The target is an ArnR1-like winged helix-turn-helix domain-containing protein from Nitrosotenuis, possibly just one domain of it. The site is mostly helical and includes the amino terminus, a stretch rich in basic residues and a hydrophobic patch. The binder is an antibody Fv.

Target: MKTLSHIVKTLVDKGPECKTCLARDTNLNYARLAKHIVWLEKKGLVESKIESSKINIVLTKDGKEFASIISDIS

Starting design: VH: QVQLLQSGAELVRPGASVTLSCKASGYIFIIYEIHWVKQTPVRGLDWIGAFFPFTGWKASNQKVKGRAILTADKSSSTAYMELRSLTSEDSAVYYCTREDDLIELYVWGTGTTVTVSS VL: DVLMTQTPLSLPVSLGGQASISCRSSQSLLYSAGNDFLEWYLQKPGQSPKLLIYKASNRASGVPDRFSGSGSGTDFTLKISRVETEDLGVYYCFQSLHDPETFGGGTKLEIK

Co-folded model of the target and the binder:
């Protein structure tokens, strides 16, 4: 849960951003981050949106609610 | 401490259904996936499926698709697996597990023995 | 389904000796460099399984360093040095990359 919590809280704080930026902002290995993003997408907590030739990771409505619950963890 | 306490042994007849429970404690139930695993002496361990209480997302092994119904009660922090149309091949020990950080079988429950006999 | 083949099925070993267990998968478990989705579990007699190793080589919390995992892709090994009586039980490999997730057939570690 610590890694998923860190990713989701970073998306709350920074807003939508690409996987490379998110890896930097979470201090995660890109490959480890990518696997967690696949999990989050599969569960409906994040989605990919194309903006200005970039693919940004964005919290869904469920993802924002998830983030509010875990904000008191850690 | 994270704990998954499973219901007691079940003795059931072929063709019947059984519902197994998995009561979680020591963590926020709805934000973690629960998985189910079957164990027999002959086949060893077999993954059955998963349920995510937060969104209701679920997946199941094709071998049990349609017979295994995965649910949860958020208010009691309890996951359930209903097995329908039981045969002797369903006699097994069934475990629930909680994932953490992409380790699907991180915490294991206490197990429930199901015996299907005439 | 990804077939997970463990060898040997039964492994007698002397106390203080070394054990080596093989797990081979029918498909690559490598997601990315350094990220094989292969785990090892130990089920001691009368207990639920417990995680030993994740991502092929990382020891779970509380697992002694005499347990080591290695390998990548389709071939993986669990090594146990200085075997103790508490190490007895059945060892399972497990892959979580391909749907459905699948286990190996198990290896029973016994003291001879």
């Amino acid at each position: 849960m610590k890694t998923l919590s860190h990713i989701v809280k970073t998306l709350v704080d920074k807003g939508p951003e690409c996987k490379t930026c998110l890896a930097r902002d979470t201090n995660l290995n890109y490959a480890r981050l990518a696997k967690h993003i696949v999990w989050l997408e599969k569960k409906g907590l994040v989605e990919s949106k194309i903006e200005s030739s970039k693919i940004n990771i964005v919290l869904t409505k469920d993802g924002k609610e998830f983030a509010s619950i875990i904000s008191d963890i850690s | 401490q994270v704990q998954l306490l499973q219901s007691g042994a079940e003795l059931v007849r072929p063709g019947a259904s059984v519902t197994l429970s998995c009561k979680a404690s020591g963590y926020i139930f709805i934000i973690y996936e629960i998985h189910w695993v079957k164990q027999t002496p002959v086949r060893g361990l077999d993954w059955i499926g998963a349920f995510f209480p937060f969104t209701g997302w679920k997946a199941s092994n094709q071998k049990v698709k349609g017979r295994a119904i995965l649910t949860a009660d958020k208010s009691s922090s309890t996951a359930y697996m209903e097995l329908r149309s039981l045969t002797s091949e369903d006699s097994a020990v069934y475990y629930c597990t909680r994932e953490d950080d992409l380790i699907e079988l991180y915490v294991w429950g206490t197990g429930t023995t199901v015996t299907v006999s005439s | 389904d990804v077939l997970m083949t463990q060898t040997p099925l039964s492994l007698p070993v002397s106390l203080g000796g070394q054990a080596s267990i093989s797990c081979r998968s029918s498909q690559s478990l490598l997601y990315s460099a350094g990220n094989d989705f292969l785990e090892w579990y130990l089920q001691k007699p009368g207990q639920s399984p417990k995680l030993l190793i994740y991502k092929a080589s990382n020891r779970a919390s509380g697992v002694p360093d005499r347990f080591s995992g290695s390998g990548s892709g389709t071939d993986f090994t669990l090594k146990i040095s200085r075997v103790e009586t508490e190490d007895l039980g059945v060892y399972y490999c497990f892959q979580s990359l391909h749907d459905p997730e699948t286990f190996g057939g198990g290896t029973k570690l016994e003291i001879k």

Heavy- and light-chain residues carry the prefixes H: and L:, target residues carry none, and each chain is numbered sequentially. All structures are computed, and every binding outcome is a prediction from a modeled interface, not a measurement.

## Trial 1: H:L102→G

Taken on its own, H:L102→G appears to disfavor binding in the model. This CDR-H3 leucine packs against K35, H36 and W39. With glycine the complex cannot be placed reliably, plausibly because no side chain remains to cover that surface.

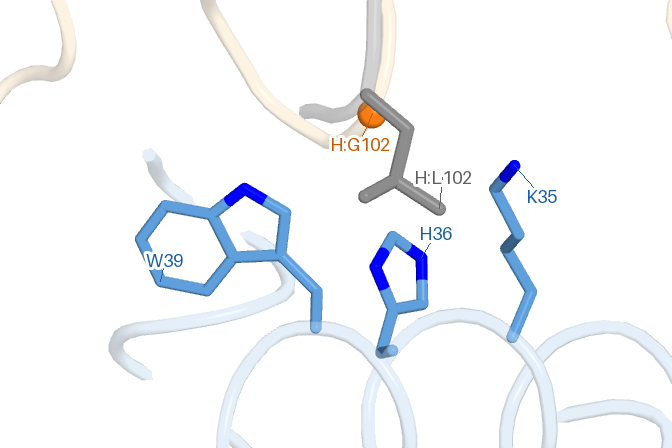
H:L102→G beside K35, H36 and W39, with the old side chain gray, the new one orange and target residues blue. Each close-up shows one of several predicted models, with close polar atoms joined by dashes; the text counts only contacts that most of the models share.

## Trial 2: H:F52→N

With H:F52→N, predicted binding suffers greatly. The CDR-H2 phenylalanine lies against W39, K43, L45 and F66, and the variant has no dependable pose. A small polar amide is probably a poor match for these largely nonpolar surfaces.

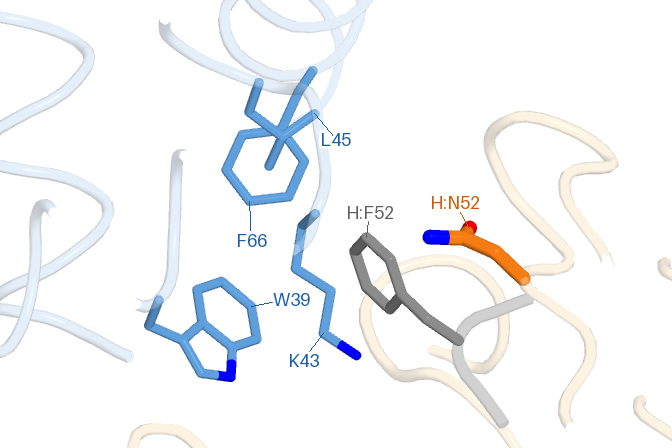
H:F52→N with W39, K43, L45 and F66.

## Trial 3: H:F52→L

Compared with the running best, the binder carrying H:F52→L shows a loss of predicted affinity. Its pose is also uncertain. Leucine keeps the hydrophobic character and costs less than asparagine, but the site seems to need the ring's shape too.

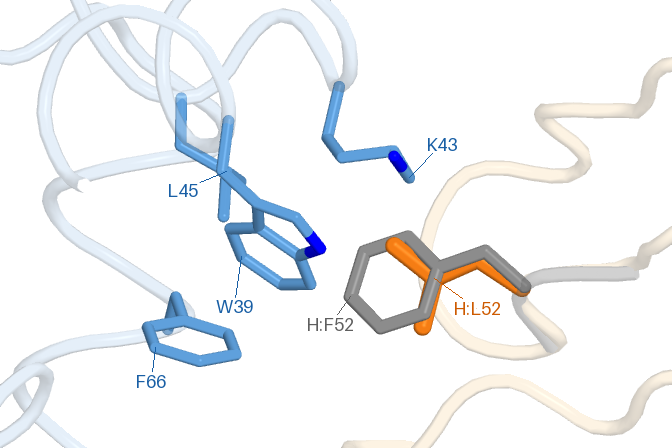
H:F52→L with W39, K43, L45 and F66.

## Trial 4: H:I28→E and H:T55→F

Taken together, H:I28→E and H:T55→F appear to disfavor modeled binding strongly. Originally H:I28 in CDR-H1 touches I73, and H:T55 in CDR-H2 touches D62. The variant yields no trustworthy pose. Charge beside a hydrophobic residue or bulk beside D62 could be responsible, but the two cannot be separated.

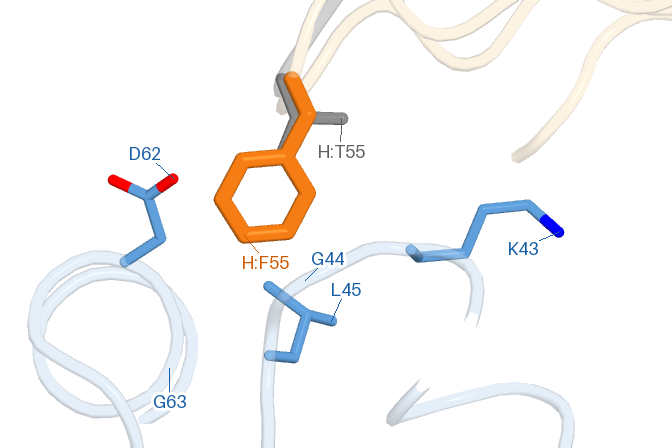
H:T55→F, laid onto the earlier design's pose, with K43, G44, L45, D62 and G63.

## Trial 5: H:E33→F

With H:E33→F, predicted binding is essentially unaffected. The CDR-H1 glutamate packs on W39 and K43 and forms a salt bridge with K43. Phenylalanine keeps the packing, while H:E99 takes over the salt bridge and also meets W39. Meanwhile H:F52 loses W39 and F66, and H:W57 loses K43. Gains and losses seem to cancel, and the starting design remains the running best.

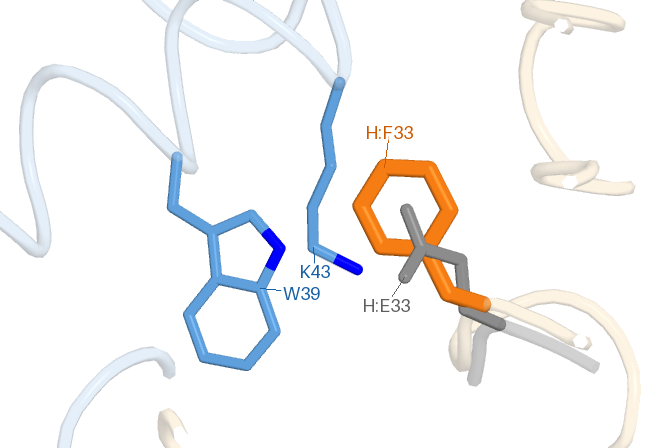
H:E33→F with W39 and K43.

## Trial 6: H:L102→V

Against the running best, H:L102→V brings a large loss of computed affinity. Leucine's contacts with K35, H36 and W39 give way to an unresolved pose. Valine is shorter and branches nearer the backbone, so it may fit poorly, though the contacts do not explain why it fares worse than glycine.

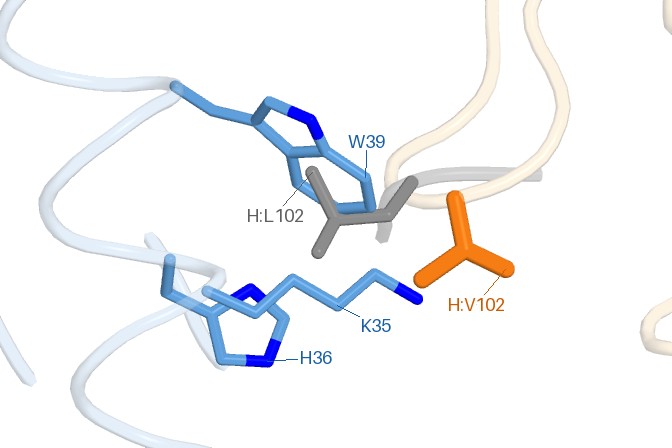
H:L102→V with K35, H36 and W39.

## Trial 7: H:Y32→L

By itself, H:Y32→L is predicted to disfavor binding. The CDR-H1 tyrosine packs on M1, and with leucine the binder's placement becomes doubtful. The broad ring may support the methionine or its own loop in a way leucine cannot.

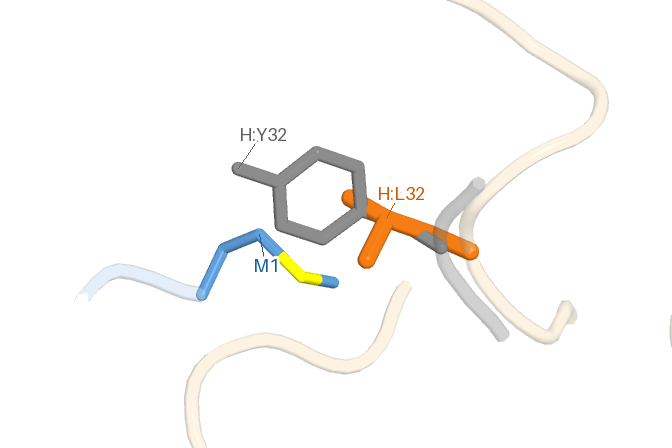
H:Y32→L with M1.

## Trial 8: H:I31→V

With H:I31→V, predicted binding improves. Isoleucine at this CDR-H1 position touches M1 and F66, whereas valine touches F66, I69 and I70. H:I28 also reaches I69, and H:D101 gains hydrogen bonds to the backbone of K2 and T3, although H:W57 loses K42. Removing one carbon may let the loop settle closer to the hydrophobic patch. This design becomes the running best.

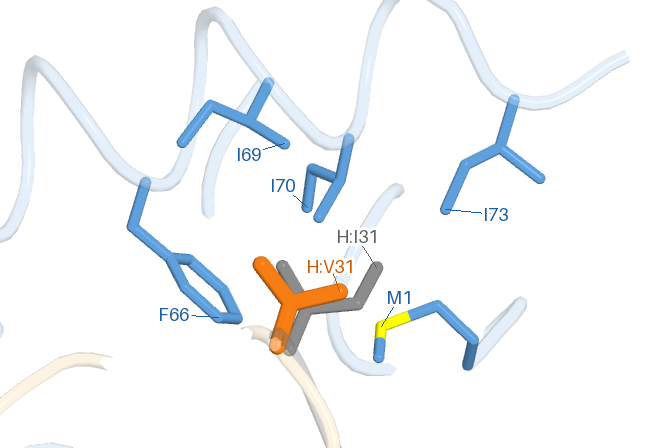
H:I31→V with M1, F66, I69, I70 and I73.

## Trial 9: H:T55→D and L:K55→R

Relative to the running best, the binder carrying H:T55→D and L:K55→R shows a loss of modeled affinity. The threonine only grazes K43, L45 and D62, while aspartate puts a negative charge beside D62. In CDR-L2, arginine keeps lysine's positive charge near R32. H:I28 also loses I69, and H:F52 loses L45. Repulsion is a likely cause, though neither edit is tested alone.

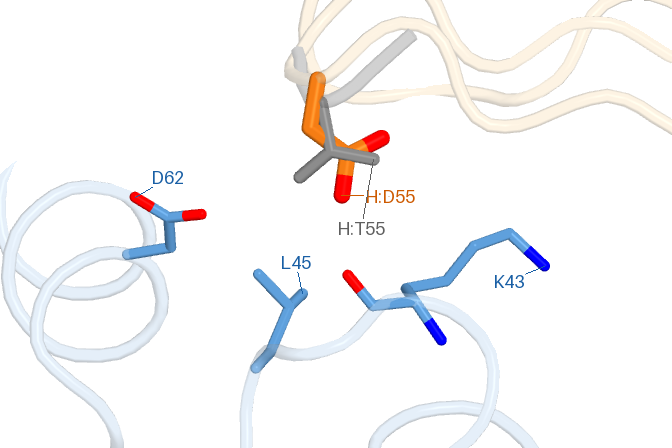
H:T55→D with K43, L45 and D62.

## Trial 10: L:Y31→F and L:D99→E

As a pair, L:Y31→F and L:D99→E appear to favor binding in the model. The CDR-L1 tyrosine packs on A31 and K35 and hydrogen-bonds to the K35 backbone, while phenylalanine keeps only the K35 packing. In CDR-L3, aspartate brushes K42, and glutamate makes no lasting contact. H:W57 regains K42, but the contacts do not readily explain the gain, and neither edit can take the credit. Both join the running best.

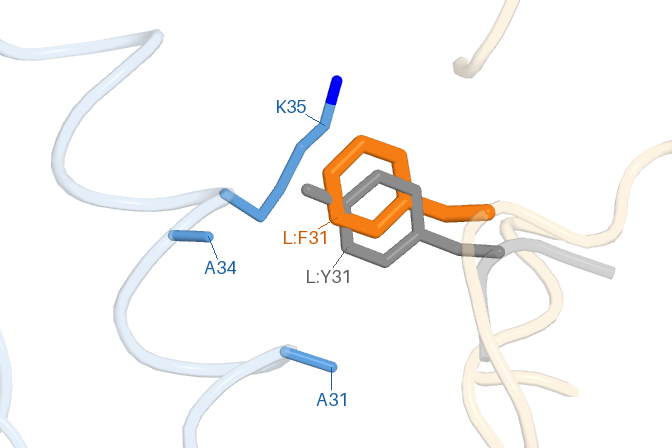
L:Y31→F with A31, A34 and K35.

## Trial 11: H:F52→Y

With H:F52→Y, computed binding suffers severely. Tyrosine retains W39 and K43 but loses phenylalanine's contacts with L45 and F66. The added hydroxyl is probably hard to accommodate among nonpolar groups. Together with asparagine and leucine, this suggests a pocket selective for both shape and hydrophobicity.

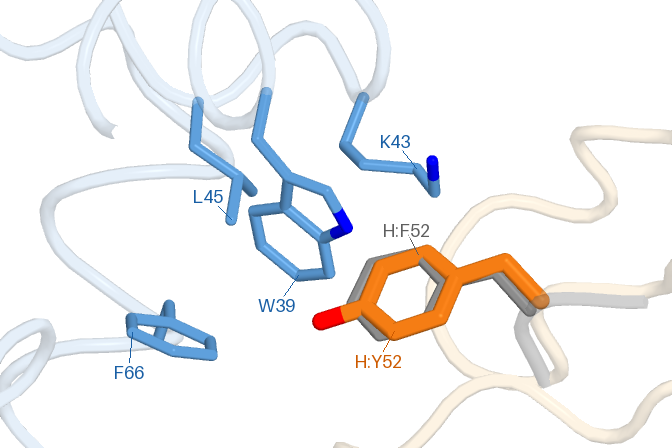
H:F52→Y with W39, K43, L45 and F66.

## Trial 12: H:D101→R

In comparison to the running best, H:D101→R shows a steep fall in predicted affinity. This CDR-H3 aspartate hydrogen-bonds to the backbone of M1, K2, T3 and L4, and packs on M1 and T3. Arginine packs on M1, L4, H36 and W39 but makes none of those bonds. H:L102 also loses W39, and H:I28 loses I69. The start of a helix exposes backbone NH groups, which likely suit a carboxylate far better than a cation.

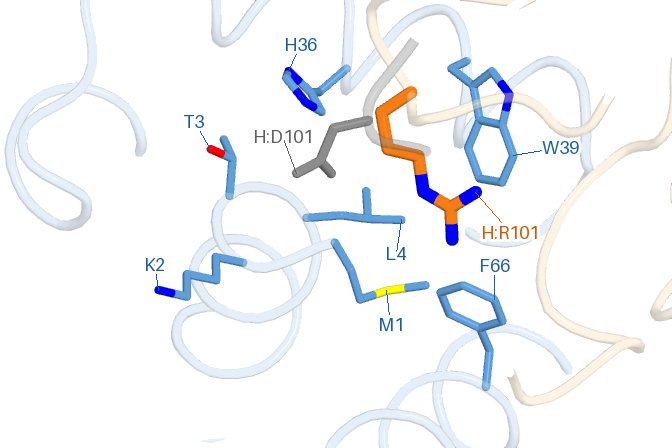
H:D101→R with M1, K2, T3, L4, H36, W39 and F66.

## Trial 13: H:V31→L

Taken alone, H:V31→L is expected to disfavor binding strongly. In the running best, valine now touches M1, F66, I69 and I70. Leucine keeps only F66 and I69, and H:I28 loses I69. Since valine also outperforms isoleucine, the space appears to suit a compact side chain branched close to the backbone.

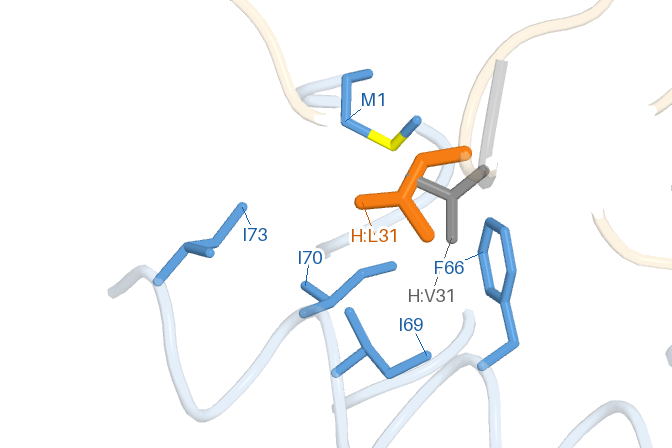
H:V31→L with M1, F66, I69, I70 and I73.

## Trial 14: H:D100→K

With H:D100→K, modeled binding suffers sharply. The CDR-H3 aspartate hydrogen-bonds to the M1 backbone, whereas lysine scarcely reaches that residue. Neighboring H:D101 loses its M1 packing and its bond to K2, and H:I28 loses I69. The two aspartates seem to hold the amino terminus together, so reversing one charge disturbs both.

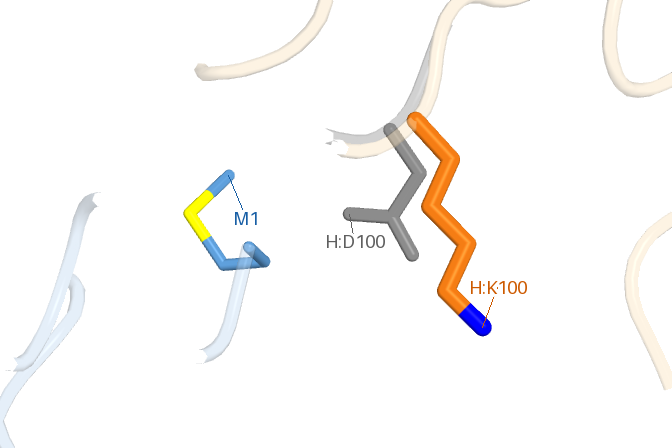
H:D100→K with M1.

## Trial 15: H:L102→A

Set against the running best, the binder carrying H:L102→A shows a large loss of predicted affinity. Alanine still touches W39 and makes a backbone hydrogen bond to K35, but gives up leucine's packing on K35 and H36. H:E33 loses its W39 packing, and a new salt bridge from L:E99 to K42 does not compensate. As with glycine and valine, the replacement is probably too short.

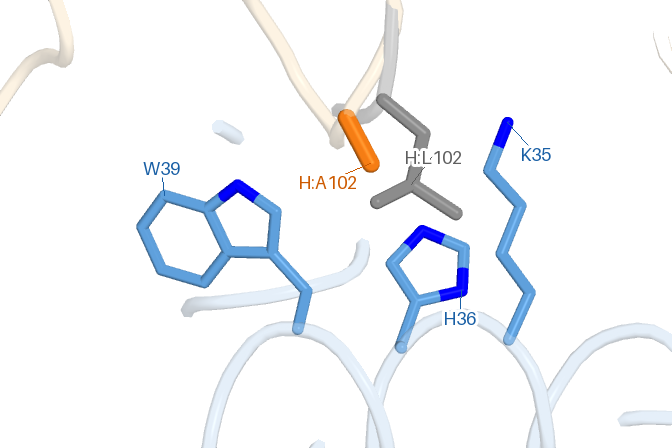
H:L102→A with K35, H36 and W39.

## Trial 16: L:K55→Q

On its own, L:K55→Q appears to favor binding in the model. Lysine holds a positive charge near R32, as arginine did earlier, while neutral glutamine makes no persistent target contact. The gain probably comes from relieving repulsion, and the edit is kept.

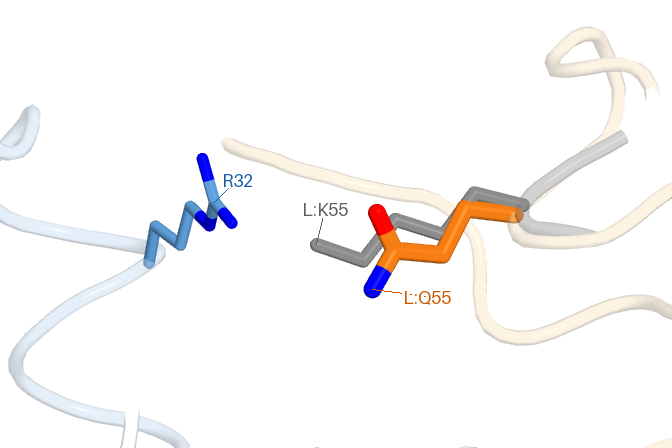
L:K55→Q with R32.

## What the target wants

The best design carries H:I31→V, L:Y31→F, L:D99→E and L:K55→Q. Its predicted binding is far better than that of the start, and its interface is modeled with confidence.

Final design: VH: QVQLLQSGAELVRPGASVTLSCKASGYIFIVYEIHWVKQTPVRGLDWIGAFFPFTGWKASNQKVKGRAILTADKSSSTAYMELRSLTSEDSAVYYCTREDDLIELYVWGTGTTVTVSS VL: DVLMTQTPLSLPVSLGGQASISCRSSQSLLFSAGNDFLEWYLQKPGQSPKLLIYQASNRASGVPDRFSGSGSGTDFTLKISRVETEDLGVYYCFQSLHEPETFGGGTKLEIK

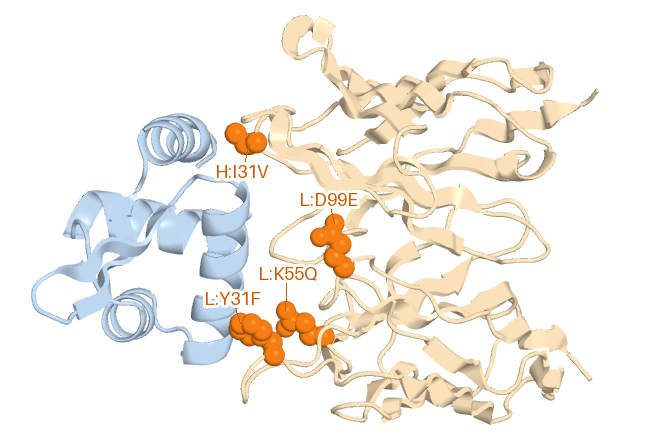
The whole final complex, with the target pale blue, the binder pale orange and side chains that differ from the start as orange spheres.

The predictions favor an interface carried mainly by the heavy chain. At the target's amino terminus they favor aspartates at H:100 and H:101 to bind the backbone, with tyrosine at H:32 against M1. The hydrophobic surfaces call for closely fitted side chains: valine at H:31 against F66, I69 and I70, phenylalanine at H:52 among W39, K43, L45 and F66, and leucine at H:102 across K35, H36 and W39.

H:I28, H:F54, H:W57, L:F31 and L:F37 add packing, though their separate contributions are untested. H:33 accepts glutamate or phenylalanine, with K43 finding an acidic partner either way. Near R32, the predictions favor neutral glutamine at L:55.

They disfavor positive charge facing the amino terminus or R32, shorter residues at H:102, larger ones at H:31, and polar or aliphatic replacements at H:52. Negative charge beside D62 may also be best avoided, although that evidence comes only from a paired edit.